# Side-chain replacements in a minibinder against RuvC

The target was the crossover junction endodeoxyribonuclease RuvC from Bdellovibrionales.

Target sequence: MIILGIDPGSRFLGYGVVSVQGTKMTPIDYGVLKFDPDVPLSERLQSIGLGVRELFDRYKPEHLSLEKIFLGKNADSAFKMGHARGVVIYESLLANCKVYEYATRVVKKGITGNGGAEKEHVRLVVRNMLQIGPVKSLDASDALAMACFHATQLRMIDLKQRSKQQELA

Starting binder: MTAQEILDELEREIDELAERIVALEKKGDEDDEEEIEDLIYRLSNTPMYYNALLYAKENENEEEIDFYIKYFQ

Folding the sequences together gives this model.
Amino acid sequence: MIILGIDPGSRFLGYGVVSVQGTKMTPIDYGVLKFDPDVPLSERLQSIGLGVRELFDRYKPEHLSLEKIFLGKNADSAFKMGHARGVVIYESLLANCKVYEYATRVVKKGITGNGGAEKEHVRLVVRNMLQIGPVKSLDASDALAMACFHATQLRMIDLKQRSKQQELA
Amino acid sequence: MTAQEILDELEREIDELAERIVALEKKGDEDDEEEIEDLIYRLSNTPMYYNALLYAKENENEEEIDFYIKYFQ
């Protein structure tokens, strides 16, 4: 199974790609899509959509892992992130990729044991466990963390789906 | 225990944790909510530990293998 993690932004979009076979997680790729800040948001959203579509075409992920939106005090930043995120979800569904969302605190607790952990600690744990060298982009590192966390949930997700099928039979 | 024996035990633990969570959620008892949260944390952490030990074994890094074996016990 291929999992795509995305850290959405209107200027920088982090991505991380993890292959899962049984319990083994294999980092396949990671990086950042960059978009011109001098271009209006509406035109940047088109570029975001095309860039994300290329990710889906290249890696053909079955699941997308996203962080749940938390609306902070900066409404302008939250607004732009919401637009970028909406484009990502739209492209995912067009590619028949299922969307899964996780609260930041849940991801931090699952990876580090501490829901209040610093993001730097989360990045270090993921990097060390998967034996990845330093990841220059924080956005790519955060996207990898989202993919890895979702991978830890797959056994439970599969059992819930099998349990529903047995109930109907 | 060898590294492979620990990896096999971690696979069994992942299955047991997942089954227990699903069973408790299906029961729907509000008194189980704190237990379910603790199980979900353990389920999230166990595959991470599995992969750390697996990569240490595949890379033949004996210091890391010994570290994770001692940590498991």
């Amino acid at each position: 199974m291929i999992i795509l993690g995305i850290d959405p932004g209107s200027r920088f979009l982090g991505y991380g790609v993890v292959s899962v076979q049984g319990t083994k997680m294999t980092p396949i790729d990671y990086g950042v899509l960059k978009f011109d800040p001098d271009v209006p948001l509406s035109e940047r959203l088109q570029s975001i959509g095309l860039g994300v579509r290329e990710l889906f075409d290249r890696y053909k992920p079955e699941h997308l892992s996203l962080e749940k939106i938390f609306l902070g005090k900066n409404a302008d930043s939250a607004f732009k992130m919401g637009h970028a995120r909406g484009v990502v979800i739209y492209e995912s569904l067009l590619a028949n990729c299922k969307v899964y969302e996780y609260a930041t605190r849940v991801v931090k607790k699952g990876i580090t044991g501490n829901g209040g952990a610093e993001k730097e600690h989360v990045r270090l744990v993921v990097r060390n466990m998967l034996q990845i060298g330093p990841v220059k982009s924080l956005d790519a590192s955060d996207a990898l963390a989202m993919a890895c966390f979702h991978a830890t949930q797959l056994r439970m997700i599969d059992l819930k789906q099998r349990s529903k099928q047995q109930e109907l039979a | 225990m060898t590294a492979q024996e620990i990896l096999d035990e971690l696979e069994r633990e992942i299955d047991e944790l997942a089954e227990r969570i699903v069973a408790l959620e299906k029961k729907g008892d509000e008194d189980d909510e704190e237990e379910i949260e603790d199980l979900i944390y353990r389920l999230s952490n166990t595959p991470m530990y599995y992969n750390a030990l697996l990569y240490a074994k595949e890379n033949e890094n004996e210091e890391e293998i010994d570290f994770y074996i001692k940590y498991f016990q």

The binding outcomes rest on computed assessments of predicted structures, so neither the structures nor the outcomes were measured.

## Design 1: Y41I and Y55N

Predicted affinity rose with Y41I and Y55N, both in the binder's second helix. Y41 had rested against target K109 and G113, whereas I41 touched only K109. Y55 had lain against target K24, L130 and Q131 and hydrogen-bonded to the M25 backbone; the shorter N55 bonded to the M129 backbone and stayed against Q131.

Elsewhere, binder E11 and E37 gained salt bridges to target R155 and R105, and binder M48 shifted from target M25 to I111. Removing the rings may have let the helix seat better, though neither replacement was tested alone. Both were carried forward, and this design became the reference.

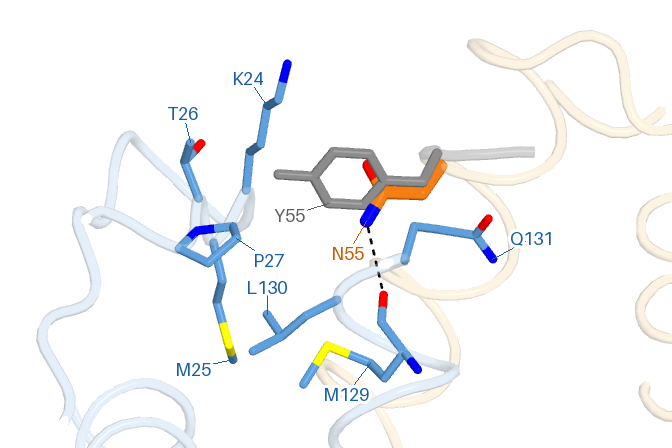
Y55N near target K24, M25, M129 and Q131, with the old side chain in gray, the new one in orange and target residues in blue. Throughout, dashed lines are the polar contacts of just the one model drawn; the text counts only contacts that most of the models share.

## Design 2: M48L and E58D

M48L and E58D, in helix 2, lowered predicted affinity. L48 kept methionine's contacts with target I111, M129 and T152 and added M25, while D58 preserved the salt bridge to target K24. The contacts did not explain the decline, and the reference stood.

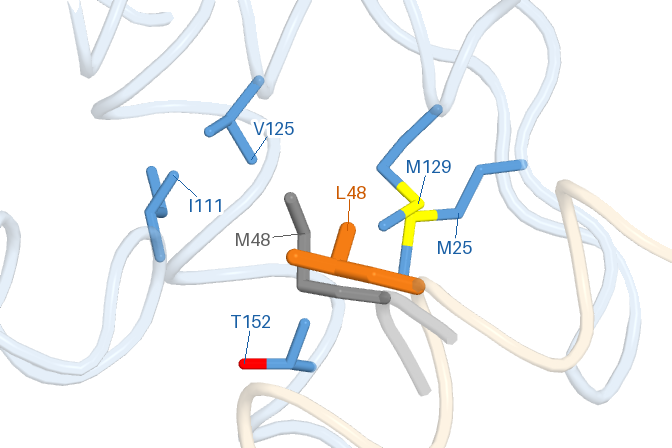
M48L among target M25, I111, M129 and T152.

## Design 3: I41F and N55L

With I41F and N55L, predicted affinity fell sharply, and the binder could not be placed reliably. In the reference, I41 had touched target K109 and N55 had bonded to the M129 backbone. Leucine's side chain cannot make that hydrogen bond, and phenylalanine restored bulk at position 41. Either could have mattered.

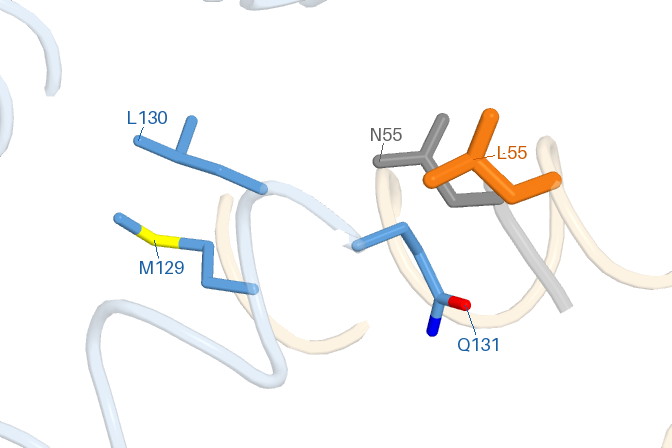
N55L beside target M129, L130 and Q131.

## Design 4: E25F and L43F

A large fall in predicted affinity followed E25F in helix 1 and L43F in helix 2. No dependable complex emerged. The first replacement removed the charge that had paired with target K160, and the second put a rigid ring where leucine had met target M156. Lost attraction and crowding were both plausible causes.

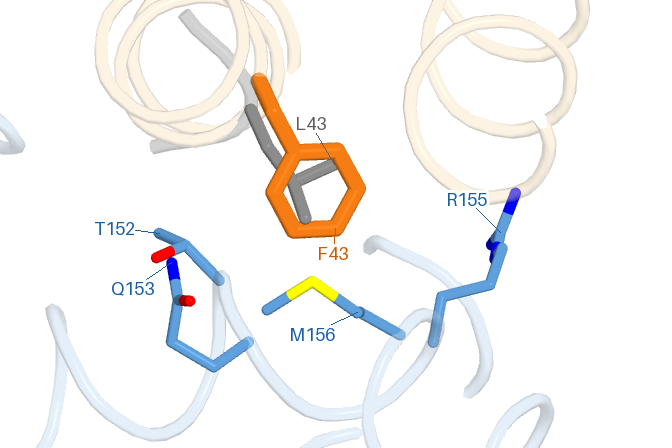
L43F near target Q153, R155 and M156.

## Design 5: I40V and N59L

Predicted affinity held about level with I40V and N59L in helix 2. Either residue at position 40 only grazed target Q153. L59 traded asparagine's hydrogen bond to target Q131 for simple packing. Binder S44 gained a bond to Q153, while binder E11 lost its salt bridge to R155. The bond from N59 appeared dispensable here, but the reference was kept.

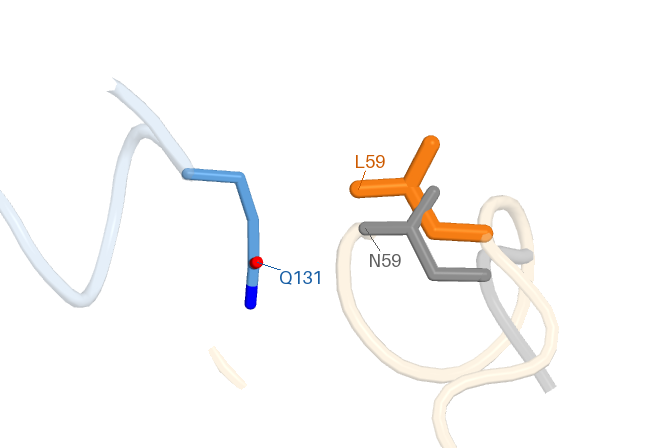
N59L next to target Q131.

## Design 6: K26E and N51S

The pair K26E and N51S cut predicted affinity steeply and left the binding pose uncertain. K26, in helix 1, had only brushed target S163 and E167, though glutamate there might repel E167. N51, in helix 2, had hydrogen-bonded to the backbone of target T23 and M25 while resting against K24, M25 and M129. Serine may have been too short to replace that amide.

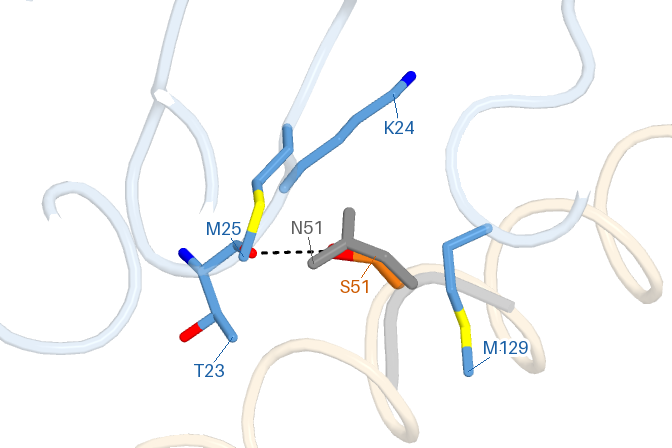
N51S beside target T23, K24, M25 and M129.

## Design 7: E11L and N55F

Predicted affinity fell on introducing E11L and N55F. In helix 1, L11 still touched target T23 but gave up the hydrogen bond to it and the salt bridge to R155. F55 lay against target Q131 without bonding to the M129 backbone. Binder M48 also lost T152, and binder N51 lost M129, suggesting that helix 2 sat less snugly.

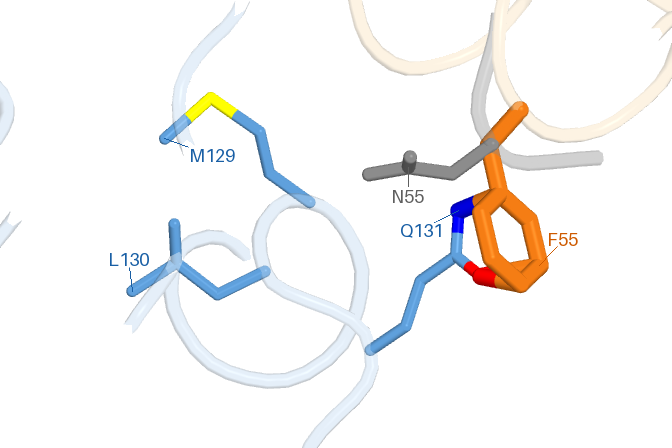
N55F near target M129, L130 and Q131.

## Design 8: A18F and I21M

A18F and I21M, neighbors on helix 1, brought a large drop in predicted affinity, with no trustworthy pose. A18 had sat against target R155 and M156, and I21 against M156. An alanine in direct contact often leaves little spare room, so the ring may have clashed, although the methionine could not be excluded as a cause.

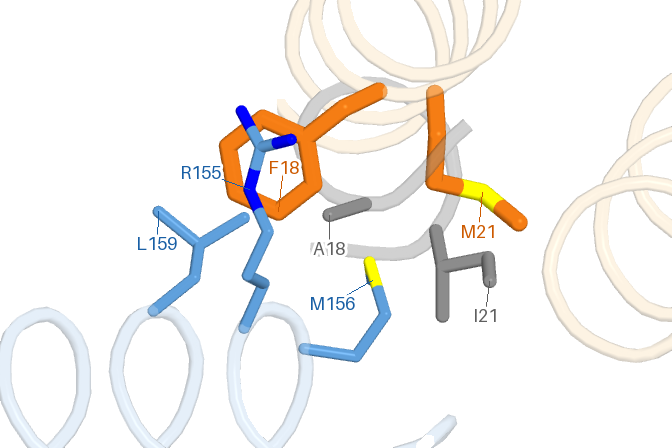
A18F and I21M facing target R155, M156 and L159.

## Design 9: I14W and S44Y

Predicted affinity dropped far below the reference with I14W and S44Y, and the placement was unresolved. I14, in helix 1, had leaned on target R155. S44, in helix 2, had fitted against target G110 and F149, with a hydrogen bond to the G110 backbone. Such a close approach probably suited serine better than tyrosine, and tryptophan added bulk of its own.

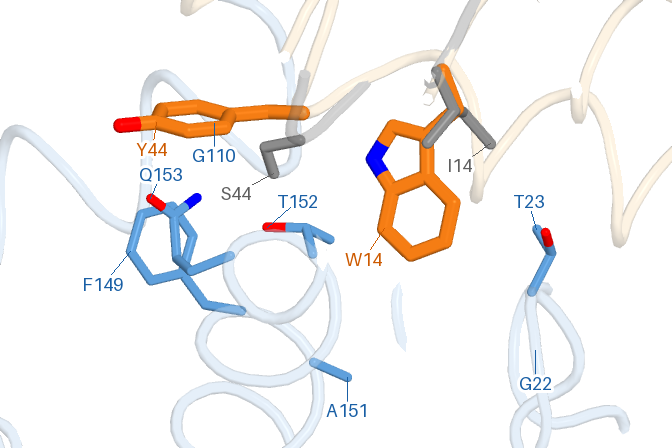
S44Y and I14W with target residues including T23, G110, F149 and T152.

## Design 10: E37M and I41R

Combining E37M and I41R in helix 2 lowered predicted affinity greatly. E37 had formed a salt bridge with target R105, but M37 found no lasting partner. R41 still touched target K109, now placing like charges together. Binder E11 also lost its bonds to T23 and R155, and binder A18 lost M156. Swapping negative charge for positive probably suited this basic patch poorly.

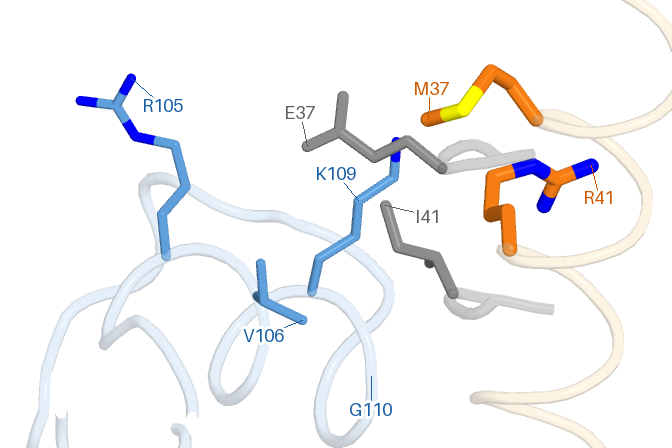
I41R and E37M near target R105, V106, K109 and G110.

## Design 11: D15L and E25R

For D15L with E25R, the fall in predicted affinity was severe, and no reliable pose was found. These helix 1 acids had formed salt bridges with target R155 and K160, respectively. One became neutral and the other positive, which pointed to a need for complementary charge along this target helix without showing which position mattered more.

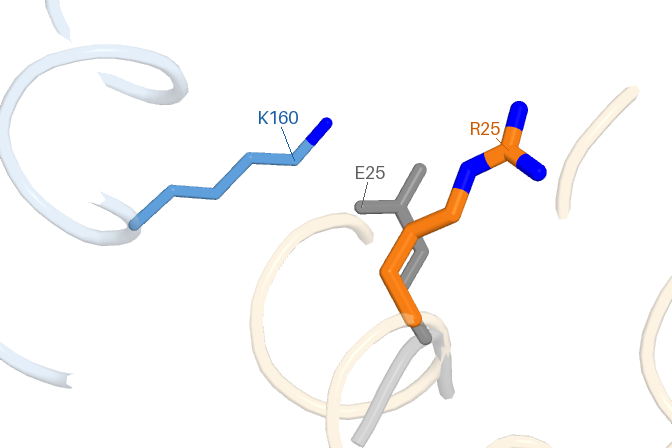
E25R near target K160, with the variant laid onto the earlier design's pose.

## Design 12: E11L and E19A

E11L and E19A, both in helix 1, left predicted affinity essentially unchanged. L11 again rested on target T23 without glutamate's bonds to T23 and R155. Position 19 made only glancing contact with target L159 before and after. This tolerance of L11 made N55F the likelier source of the fall in design 7. The reference stayed in place.

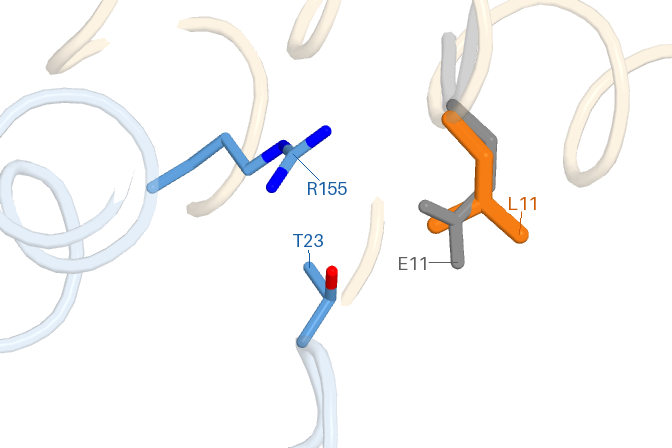
E11L beside target T23 and R155.

## Design 13: D15Y and Y50I

Predicted affinity fell heavily with D15Y and Y50I. Y15 merely skimmed target R155 and L159, where aspartate had made a salt bridge to R155. In helix 2, I50 kept tyrosine's contact with target T23. Binder N55 gained a hydrogen bond to K24, but binder M48 lost T152 and binder N51 lost M129. The missing charge was a plausible cause, as in design 11, though the smaller side chain at 50 may have contributed.

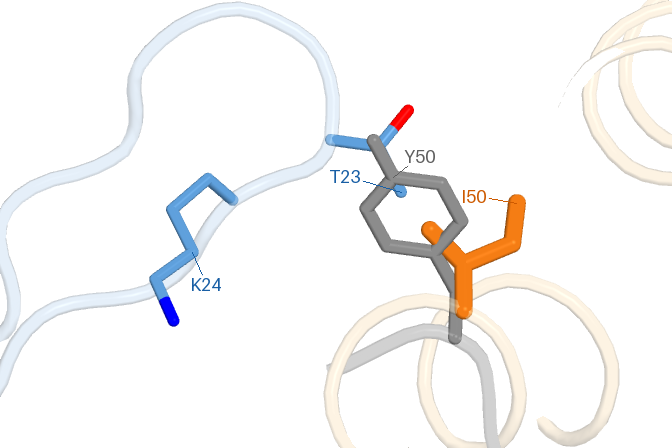
Y50I near target T23 and K24.

## Design 14: A18W and E58L

After A18W and E58L, predicted affinity was much lower and the binder's position was in doubt. Tryptophan replaced the small side chain facing target R155 and M156, and leucine removed the charge that had paired with target K24. The result resembled that of design 8 and was consistent with limited room at position 18, but the lost salt bridge was another possible explanation.

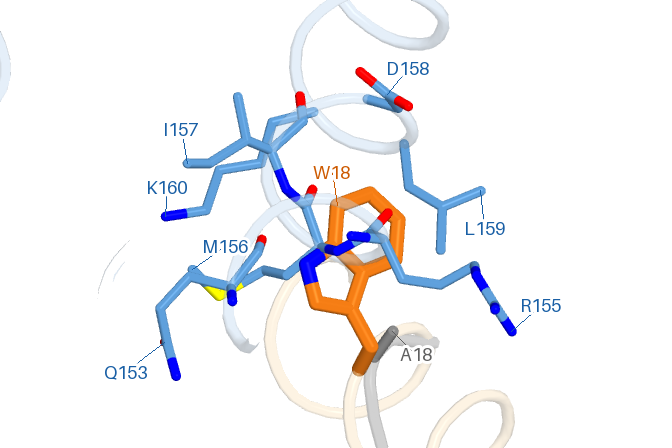
A18W near target R155, M156 and L159, with the variant laid onto the earlier design's pose.

## Design 15: Y50R and E64R

Y50R in helix 2 and E64R in helix 3 sent predicted affinity sharply down. R50 kept contact with target T23 and added a hydrogen bond to it, while R64 lost glutamate's bond to target Q131. Binder E37 gained contact with V106, but binder E11 lost its bonds to T23 and R155, and binder M48 lost T152. The extra positive charge may have been unwelcome. Alternatively, since Y50I had also accompanied a large fall, the ring itself may have been useful.

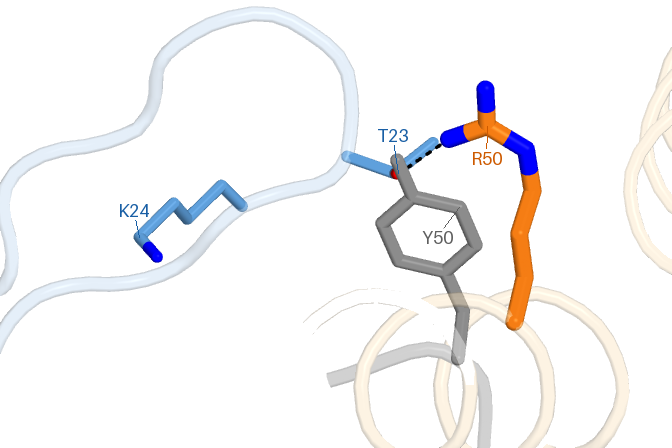
Y50R beside target T23 and K24.

## Design 16: E11D and I41M

There was no clear change in predicted affinity with E11D and I41M. The shorter acid kept the hydrogen bond to target T23 and the salt bridge to R155, and added a backbone hydrogen bond with R155. M41 touched target K109 as isoleucine had. Both replacements largely preserved the local chemistry, and neither was carried forward from this design.

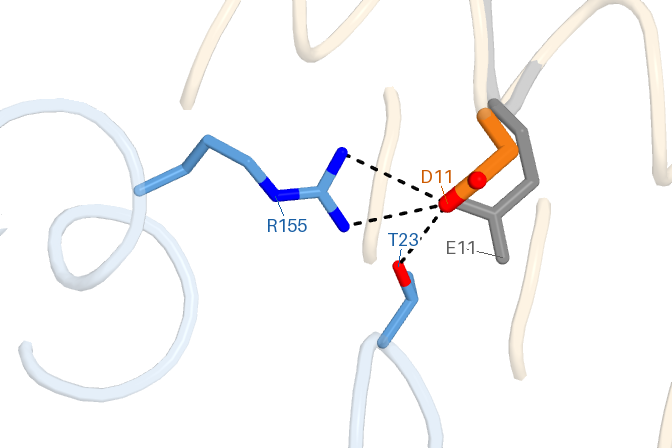
E11D with target T23 and R155.

## Design 17: N51Y and N59E

Predicted affinity plunged with N51Y and N59E, and the complex could not be modelled with confidence. Tyrosine displaced the amide that had bonded to the backbone of target T23 and M25, and glutamate replaced the one that had bonded to target Q131. Position 59 had accepted leucine, whereas both smaller and larger residues at 51 had accompanied steep falls. N51 therefore seemed the more demanding site, though the new charge at 59 might also have hurt.

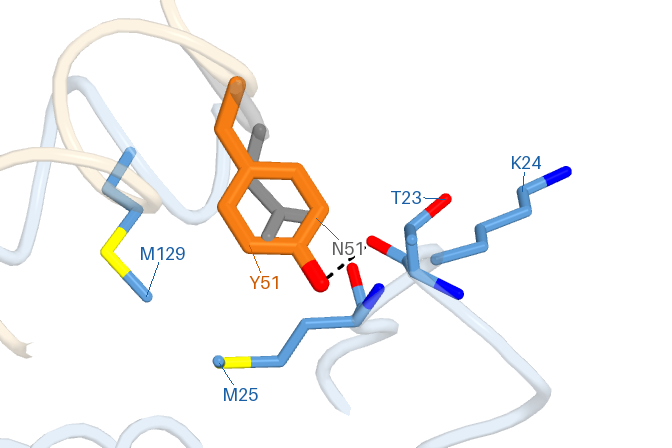
N51Y near target T23, K24, M25 and M129.

## Design 18: E11D and P47V

E11D and P47V raised predicted affinity. D11 kept the salt bridge to target R155 and added a backbone hydrogen bond with it, but lost the bond to T23. V47 lay against target T152, as proline had. Binder D15, E37 and I40 gained contacts with target R155, V106 and Q153, respectively, while binder L43 lost M156.

Proline lacks the backbone NH that a helix uses for hydrogen bonding, so valine may have let helix 2 settle more regularly. E11D had brought no gain alongside I41M, which made P47V the likelier contributor, although it was never tested alone. Both replacements were kept.

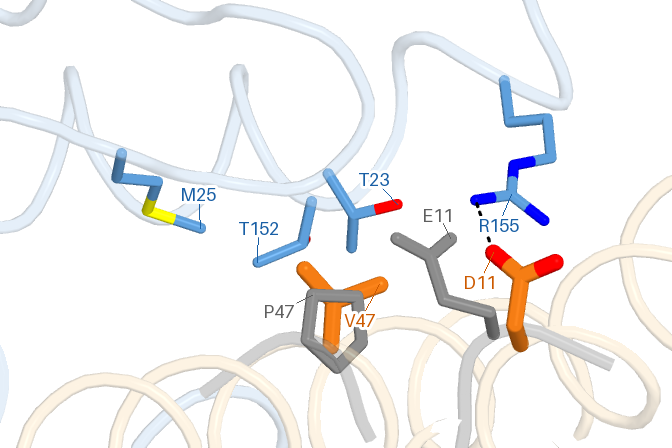
E11D and P47V with target T23, M25, T152 and R155.

## What the predictions favored against RuvC

Design 18 was the best overall. It carried E11D, Y41I, P47V and Y55N, with a confidently modelled interface and a predicted affinity far above that of the starting binder.

Final binder: MTAQEILDELDREIDELAERIVALEKKGDEDDEEEIEDLIIRLSNTVMYYNALLNAKENENEEEIDFYIKYFQ

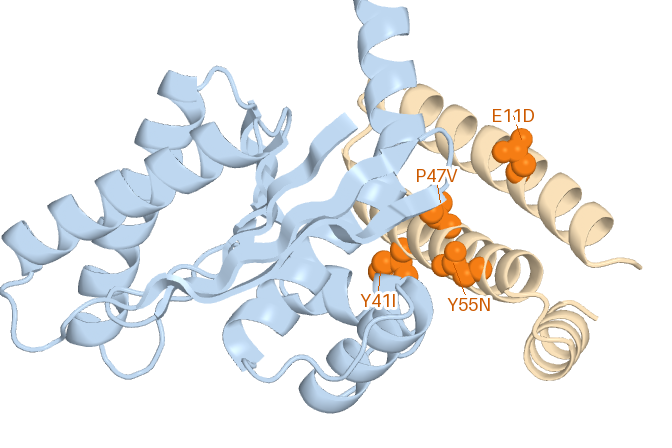
The whole final complex, with the target in pale blue, the binder in pale orange and the side chains that differed from the start as orange spheres.

Because replacements came in pairs, preferences at single positions remained inferences. The predictions favored acids opposite the target's basic residues: binder D15 at R155, E25 at K160, E37 at R105 and E58 at K24. Binder D11 also paired with R155, though that position tolerated leucine.

On binder helix 1, the favored surface was compact and nonpolar, with I14, A18, I21 and V22 along target R155, M156, L159 and K160. On helix 2, it combined a small S44 at target G110, V47 at T152, M48 against I111, M129 and T152, and Y50 at T23. Binder N51 and N55 supplied amides that reached the target backbone at T23, M25 and M129. Isoleucine or methionine suited position 41, and positions 19, 40 and 59 each accepted a nonpolar alternative.

The predictions disfavored designs with new aromatic bulk at binder positions 14, 18, 41, 43, 44, 51 or 55, with N51 or N55 replaced by the residues tried, or with positive charge added opposite target K109 or K160.